Designing an antibody against a Flavobacterium HTH-like domain-containing protein

The surface this antibody covers on its target, an HTH-like domain-containing protein from Flavobacterium, is made of helical segments and their adjoining loops. It mixes nonpolar side chains with polar groups and exposed backbone.

Target sequence: MSIAELGVILSDMYNNSPKEDAALMIRLFGIRYAAEIKKDNYSNEEIMKASGISNLYLNELSKGLKLSEYVSPKQL

Starting antibody Fv: VH: QVQLQQSGPRLVRPSQTLSLTCAISGDSIFTLRFLWSWIRQSPSRGLEWLGRTLSPPTWRNDYAVSVKSRITVNPDTSRNQFTLQLNSVTPEDTALYYCARYDNQVDKFDIWGQGTLVTVSS VL: QSALTQPASVSGSPGQSITISCTGTSSDVRNIDGVSWYQQHPDKAPKVLLYEVSKRASGVSSRFSGSKSGNTASLTISGLQAEDQADYHCSSPLDHRHVVFGGGTKLTVL

Folding the sequences together gives this model.
């Protein structure tokens, strides 16, 4: 999966979330797509840039990637 | 060099719909990074963010609580522009209206239209 | 009432420094860390000066600087000049879907 495709997915999950869930959706993205991110060795900064969302959420993406070591997302 | 050019009527009667257009040149409305926004200014309320639309594929609209029952912001991708419609206006809607590009990645309004003074009066 | 509070007016003499405050809540991660500042001369659209608290927009003089402490962001103008006389506005994301402006500050250069 390309960096551009990952960026669109992150942007869509963030922008369509209820306002209480915005940071949570960024973490969920990190959990769900951790394997794709690691496979192609994308940096968190590159993913944030491709998504167009605020750089202030970089730490939330990092938290999601860490959580992927401990949790699996629900099948959607 | 990106520019926002506003157009629309300057006088609107009470109970009618205020309608303004913002044309984008030098950039495309199709971006993930930029949010296309409307802001108004009056002596009593200062600058007031009204709402925005996102680029495709989302096309989500977000509106200020104060106007959300009356406002619509519409993208027009074929003309590379977006519009403001504010229904059921009163004299309290008299203001200087701006369109602006919001850089969502770094949180700033970096490009503004020239402004349109709209008077709501009978 | 505004989520961002600014003084209604400030004044200073040429060559001095002045500071304009913008105070908000810290209930949203972007509220103060995402603050931006705008200069507006009479009959002109606002122009961005600073973003992300302290970053200067392209072409903005180093006389304009920004800082924060707690839930208050500050714009400092050093070496005050006559052309700095204008209205100054702060803005910040309220949440991921909404943006707010402060009430604005009129700067008078005496």
């Amino acid at each position: 999966m390309s960096i551009a495709e990952l960026g669109v997915i992150l942007s869509d999950m963030y922008n369509n979330s209820p306002k209480e869930d915005a940071a949570l959706m960024i973490r969920l993205f990190g959990i769900r797509y951790a394997a794709e991110i690691k496979k192609d060795n994308y940096s968190n900064e590159e993913i944030m840039k491709a998504s167009g969302i605020s750089n202030l959420y970089l730490n939330e993406l990092s938290k999601g990637l860490k959580l992927s070591e401990y949790v699996s997302p629900k099948q959607l | 060099q990106v520019q926002l050019q506003q157009s629309g009527p300057r006088l609107v009667r009470p109970s009618q719909t205020l309608s303004l257009t913002c044309a984008i040149s030098g950039d495309s409305i199709f971006t993930l990074r930029f949010l296309w926004s409307w802001i108004r200014q009056s002596p009593s309320r200062g600058l007031e963010w009204l709402g925005r639309t996102l680029s495709p594929p989302t096309w989500r609209n977000d509106y200020a609580v104060s106007v959300k029952s009356r406002i619509t912001v519409n993208p027009d991708t074929s003309r590379n522009q977006f519009t403001l419609q504010l229904n059921s206006v009163t004299p309290e809607d008299t203001a200087l209206y701006y369109c602006a590009r919001y850089d969502n990645q770094v949180d700033k309004f970096d490009i503004w239209g020239q402004g349109t003074l709209v008077t709501v009066s009978s | 009432q505004s989520a961002l509070t600014q003084p209604a007016s400030v004044s200073g003499s040429p060559g001095q420094s002045i500071t304009i405050s913008c105070t908000g809540t810290s209930s949203d991660v972007r509220n103060i860390d995402g603050v931006s500042w705008y200069q507006q001369h009479p009959d002109k659209a606002p122009k961005v000066l600073l973003y992300e608290v302290s970053k200067r927009a392209s072409g903005v003089s180093s006389r304009f600087s920004g800082s924060k402490s707690g839930n208050t962001a500050s714009l400092t103008i050093s070496g005050l000049q006559a052309e700095d006389q204008a209205d100054y506005h702060c803005s910040s994301p309220l949440d991921h879907r909404h943006v707010v402006f402060g009430g604005g500050t009129k700067l008078t250069v005496l």

All structures and binding effects here come from computation rather than measurement. Numbering is sequential along each chain. Antibody residues are marked heavy or light, and all others belong to the target.

At the start, heavy L32 rests against target V8, S11 and S51, and heavy L54 against N15. Heavy CDR-H3 hydrogen-bonds to M48, S54 and N55. Light CDR-L1 meets Y14, S54, L56 and Y57, while light CDR-L3 covers Y14, S17, K19 and A22. Each variant is built on and compared with the incumbent, the best design so far.

What does heavy R60T, in CDR-H2, do?

Prediction: Affinity is essentially unchanged in silico, and the starting design stays. Arginine only grazes target N15 and N16, and threonine grazes N16, so little seems to be at stake locally. Some contacts elsewhere disappear without evident cost.

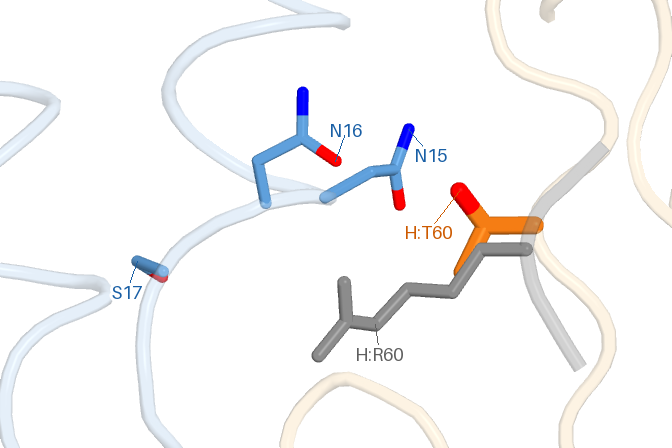
Heavy R60T, with the old side chain gray, the new one orange and target N15, N16 and S17 blue. In every panel, a dashed line is a polar contact in that particular model; the text counts only contacts that most of the models share.

How does heavy L54F/V106I fare together with light D33Y?

Prediction: The variant is expected to reduce affinity greatly and is dropped. Heavy F54 still meets target N15, while heavy position 106 in CDR-H3 stays marginal to N55. In CDR-L1, light Y33 has less contact with L56 than aspartate does. These modest shifts neither explain so large a loss nor single out a mutation.

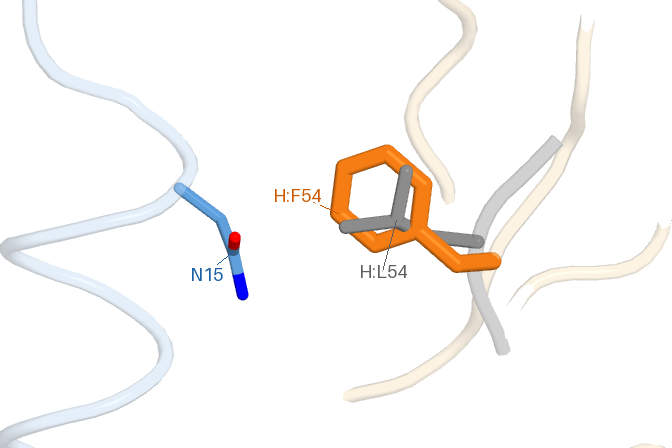
Heavy L54F beside target N15.

What follows from light G34N, in CDR-L1?

Prediction: Computed affinity holds about level, so the incumbent remains. Asparagine settles against target L56, which glycine hardly reaches, and light E52 gains a hydrogen bond to N55. However, light V29 and light R30 lose their packing with Y57, and the latter its bond to Y14. Gains and losses may cancel.

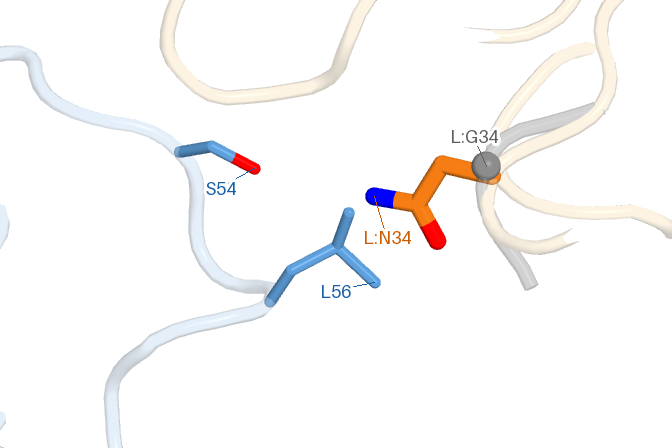
Light G34N with target S54 and L56.

What happens when heavy W59I accompanies light R30K?

Prediction: The pair is predicted to strengthen binding and becomes the incumbent. Heavy position 59, in CDR-H2, has no lasting target contact either way. Light K30 gives up arginine's hydrogen bond to Y14 and its packing with S54, L56 and Y57. Meanwhile light H96 reaches Y57, light E52 bonds to N55, and heavy Q105 trades M48 and G52 for K49. The benefit may lie in this rearrangement, but neither mutation can be credited alone.

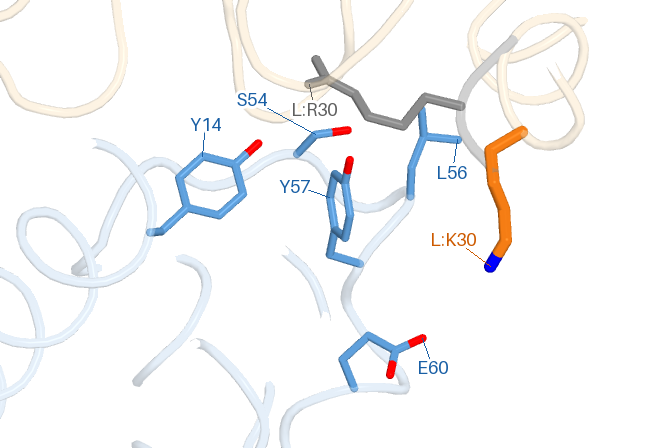
Light R30K with target Y14, S54, L56 and Y57.

How does heavy L32I/P56Y with light R97K compare?

Prediction: It outperforms the incumbent in silico, and all three mutations carry forward. Heavy I32, in CDR-H1, keeps leucine's contacts with target V8, S11 and S51, and light K97, in CDR-L3, keeps the hydrogen bond to the S17 backbone. In CDR-H2, heavy Y56 reaches V8 where proline makes no stable contact, and heavy P57 joins it. Fuller burial of this nonpolar valine is a plausible reason, though no mutation is isolated.

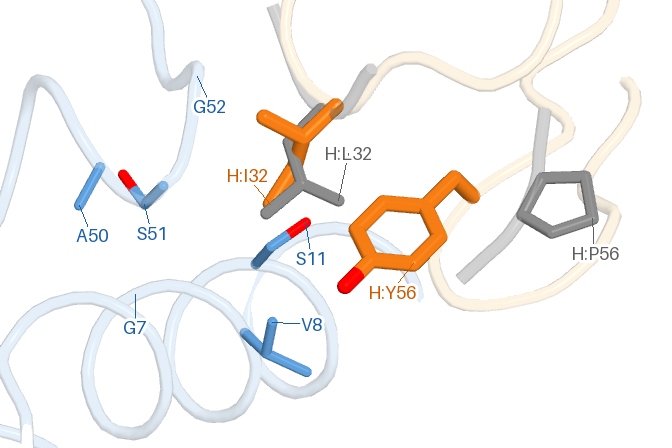
Heavy L32I/P56Y with target V8, S11 and S51.

Does light D33E change anything?

Prediction: Expected affinity is about the same, and aspartate stays. Glutamate carries the same charge on a longer side chain, yet both merely brush target L56.

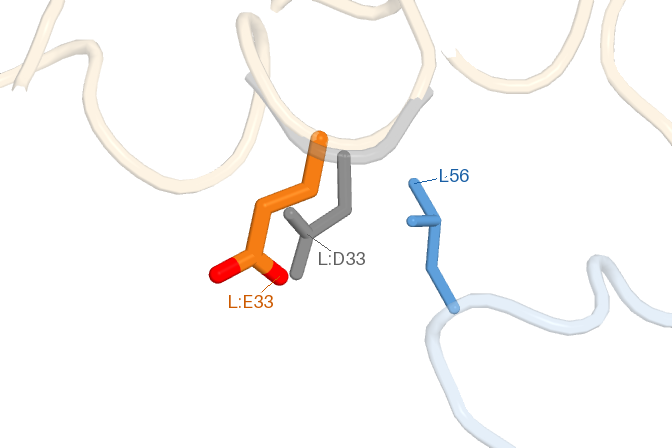
Light D33E beside target L56.

What is the effect of light D95Y, in CDR-L3?

Prediction: Modelled affinity decreases sharply, and the mutation is discarded. Aspartate lies against target K19, whereas tyrosine scarcely reaches it. Neighbouring light H96 loses a hydrogen bond to S17 and its contact with Y57, and light E52 releases N55. New bonds to the target backbone elsewhere do not compensate. A small acidic residue probably suits the positive lysine and leaves room for the histidine to sit properly.

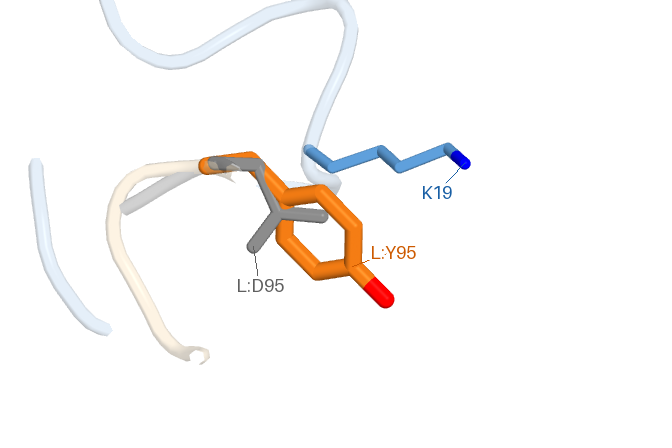
Light D95Y beside target K19.

What comes of heavy I32L/L54R with light K97R?

Prediction: This variant is less likely to bind, by the model, and is set aside. Heavy L32 keeps target V8 and S51 but loses S11. Heavy R54 and light R97 add contact with N15, and light D28 forms a salt bridge with K19. In exchange, heavy R60 loses its packing with N15 and light H96 its bond to the Y14 backbone. The arginines may disturb their neighbours, but the three effects cannot be separated.

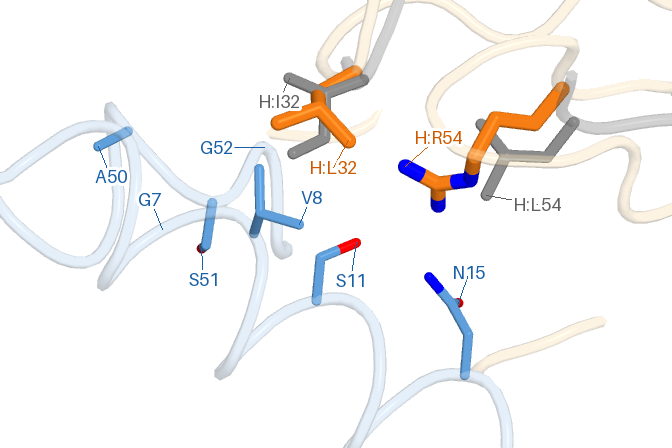
Heavy I32L/L54R with target V8, S11, N15 and S51.

How does heavy Y56F turn out?

Prediction: It roughly matches the incumbent in silico, so tyrosine is retained. Either ring lies against target V8, suggesting that the hydroxyl adds little to this nonpolar contact.

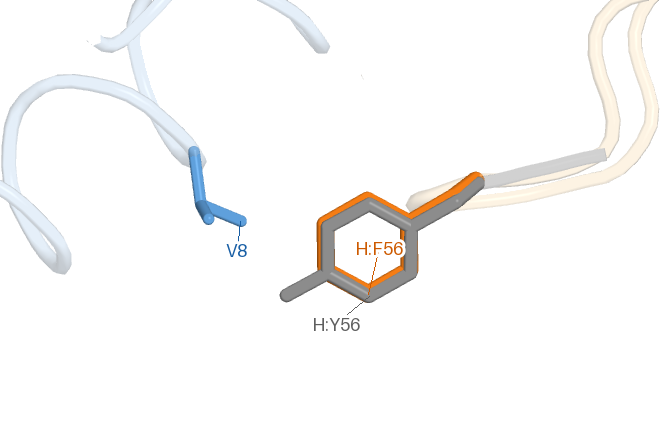
Heavy Y56F beside target V8.

What about heavy N104M, in CDR-H3, with light D95W?

Prediction: The pair is predicted to weaken binding severely and is rejected. In the incumbent, heavy N104 hydrogen-bonds to the target G52 backbone and light D95 meets K19. The variant cannot be placed reliably on the target, so its contacts are unknown. Methionine lacks asparagine's amide, and tryptophan may repeat tyrosine's trouble at light position 95, but both explanations are inferences.

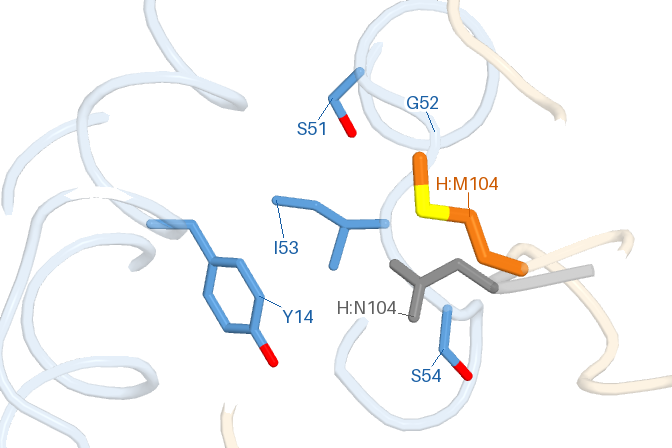
Heavy N104M with target G52, I53 and S54.

Where does heavy T58Y/N104T leave the design?

Prediction: Computed affinity decreases steeply, and the incumbent stands. In CDR-H2, heavy Y58 turns a glancing contact with target D12 into a hydrogen bond. Heavy T104 keeps the G52 bond and adds a backbone bond to S54. Elsewhere, contacts form with K19 and N15, while heavy P57 leaves V8 and light E52 leaves N55. This mixed picture does not explain the size of the drop, and it shows that added hydrogen bonds can mislead.

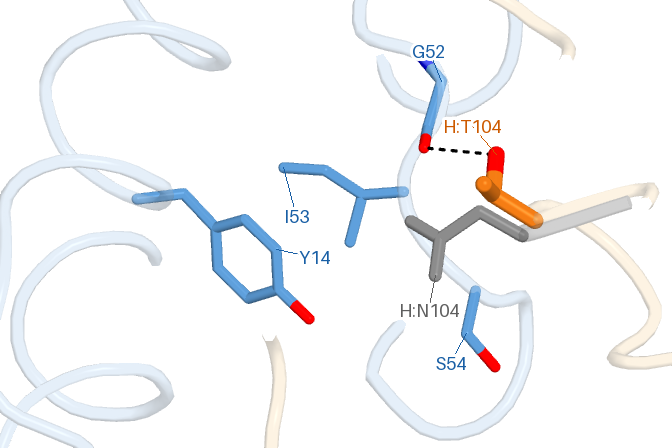
Heavy N104T with target G52, I53 and S54.

What does heavy I32R/Y56T do?

Prediction: It is expected to reduce affinity and is not kept. Heavy R32 exchanges packing against target V8, S11 and S51 for a hydrogen bond to the A50 backbone, and the shorter heavy T56 loses hold of V8. Both mutations take cover away from the valine, which the polar bond probably cannot repay.

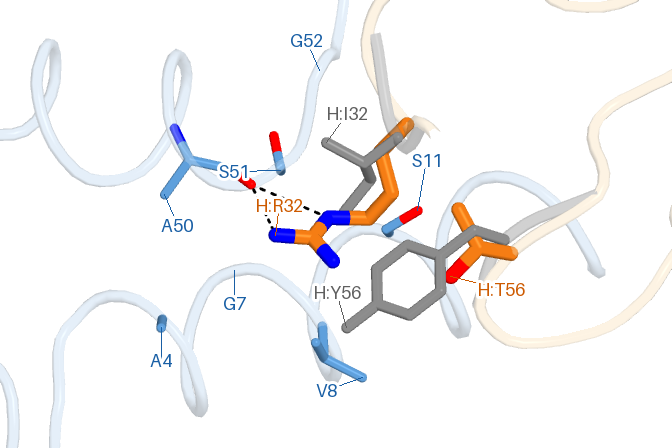
Heavy I32R/Y56T with target V8, S11, A50 and S51.

How does heavy P57L, in CDR-H2, compare?

Prediction: Leucine underperforms in silico, so proline stays. Both touch target V8, and the contacts do not account for the difference. Proline's restricted backbone may help hold the loop in a useful shape.

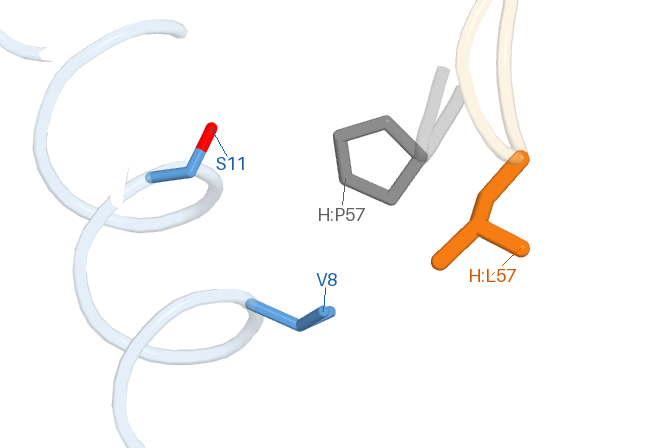
Heavy P57L with target V8 and S11.

What results from heavy R33N/V106Q?

Prediction: Binding is about as likely as before, by the model, and neither mutation is adopted. Heavy position 33, in CDR-H1, goes from skimming target G52 to skimming both G52 and K49. Heavy position 106 remains at the edge of N55. Both appear peripheral.

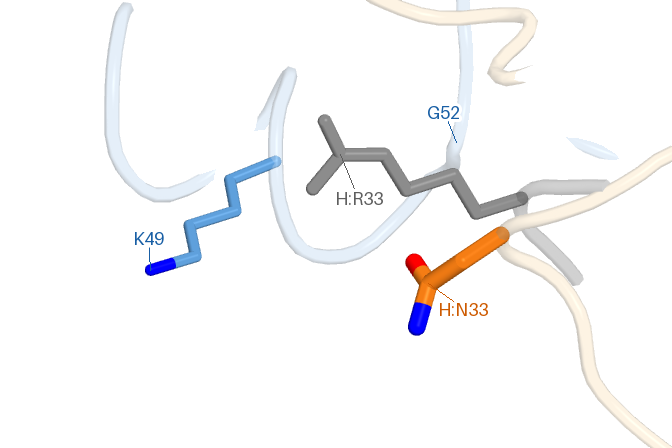
Heavy R33N with target K49 and G52.

What does heavy R60T do in the present incumbent?

Prediction: This time it is expected to enhance affinity, and it carries forward. Threonine keeps the contact arginine now makes with target N15 but gives up a hydrogen bond to N16. Heavy L54 closes on N15, and heavy P57 extends to S11 and D12. The smaller residue may let CDR-H2 settle nearer the helix. Since the same mutation is neutral in the starting design, its value appears to depend on those adopted since.

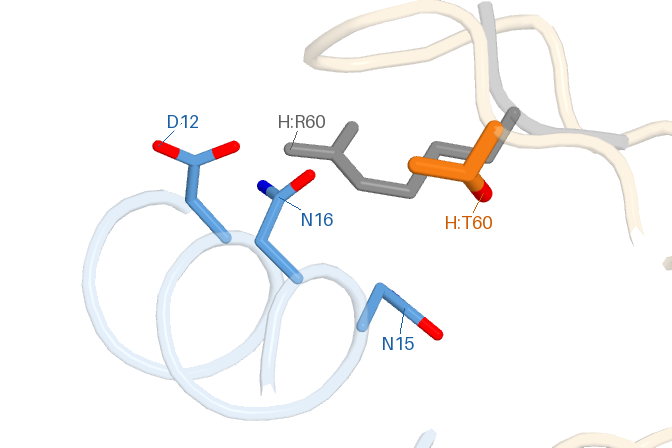
Heavy R60T with target D12, N15 and N16.

And how does light D33E fare in this background?

Prediction: Modelled affinity hardly moves, and the incumbent is unchanged. Glutamate now rests against target L56, which aspartate only brushes, but an acidic side chain probably gains little from meeting leucine.

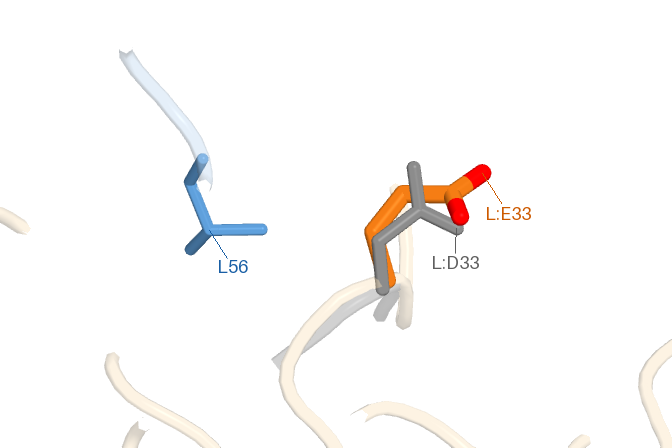
Light D33E next to target L56.

What happens with heavy I32Q/R33A plus light N31Y?

Prediction: The combination is predicted to weaken binding and is left behind. Heavy Q32 keeps target S11 and bonds to the A50 backbone, but loses V8 and S51. Heavy A33 loses a faint contact with G52, and heavy P57 slips from S11. In CDR-L1, light Y31 goes beyond asparagine's slight touch on L56, lying against L56 and Y57 and hydrogen-bonding to the latter. The lost packing around V8 plausibly outweighs that gain, though the mutations are not tested separately.

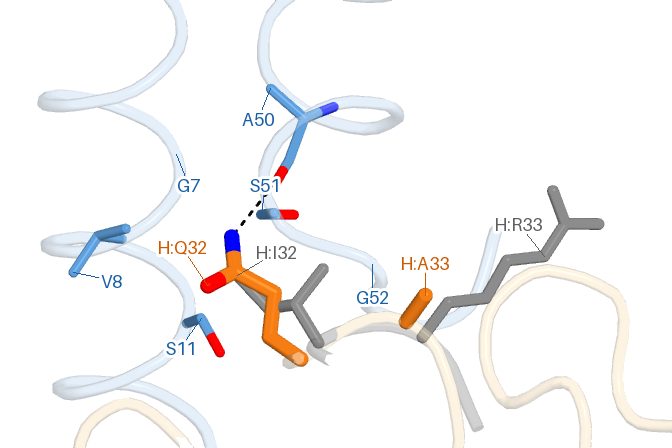
Heavy I32Q/R33A with target V8, S11, A50, S51 and G52.

The best design carries heavy L32I/P56Y/W59I/R60T and light R30K/R97K. It far outperforms the start in silico, and its interface is modelled with confidence.

Final sequence: VH: QVQLQQSGPRLVRPSQTLSLTCAISGDSIFTIRFLWSWIRQSPSRGLEWLGRTLSYPTITNDYAVSVKSRITVNPDTSRNQFTLQLNSVTPEDTALYYCARYDNQVDKFDIWGQGTLVTVSS VL: QSALTQPASVSGSPGQSITISCTGTSSDVKNIDGVSWYQQHPDKAPKVLLYEVSKRASGVSSRFSGSKSGNTASLTISGLQAEDQADYHCSSPLDHKHVVFGGGTKLTVL

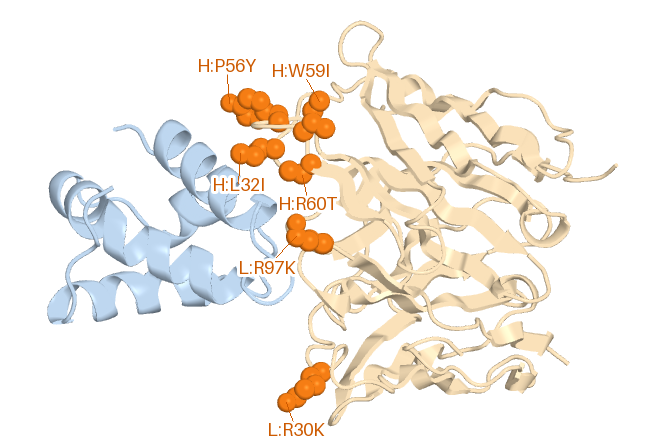
The final complex, with the target pale blue, the antibody pale orange and side chains that differ from the start as orange spheres.

Against this target, the predictions favor nonpolar cover around V8: isoleucine at heavy 32, a tyrosine or phenylalanine ring at heavy 56, and proline at heavy 57. Along the same helix, heavy T58 bonds to D12, while heavy L54 and a compact heavy T60 meet N15.

Elsewhere they favor well-fitted polar groups. Heavy N104, heavy Q105, heavy D107 and light E52 hydrogen-bond along target G52 to N55. A small, acidic light D95 sits by K19, light H96 spans Y14, S17, K19, A22 and Y57, and light K97 bonds to the N15 and S17 backbone. Several of these are never varied, so their importance is inferred from contacts alone.

The predictions argue against a bulky aromatic at light 95 and leucine at heavy 57. With less certainty, because the mutations come in combinations, they also disfavor long polar residues at heavy 32, larger ones at heavy 54 and replacing heavy N104.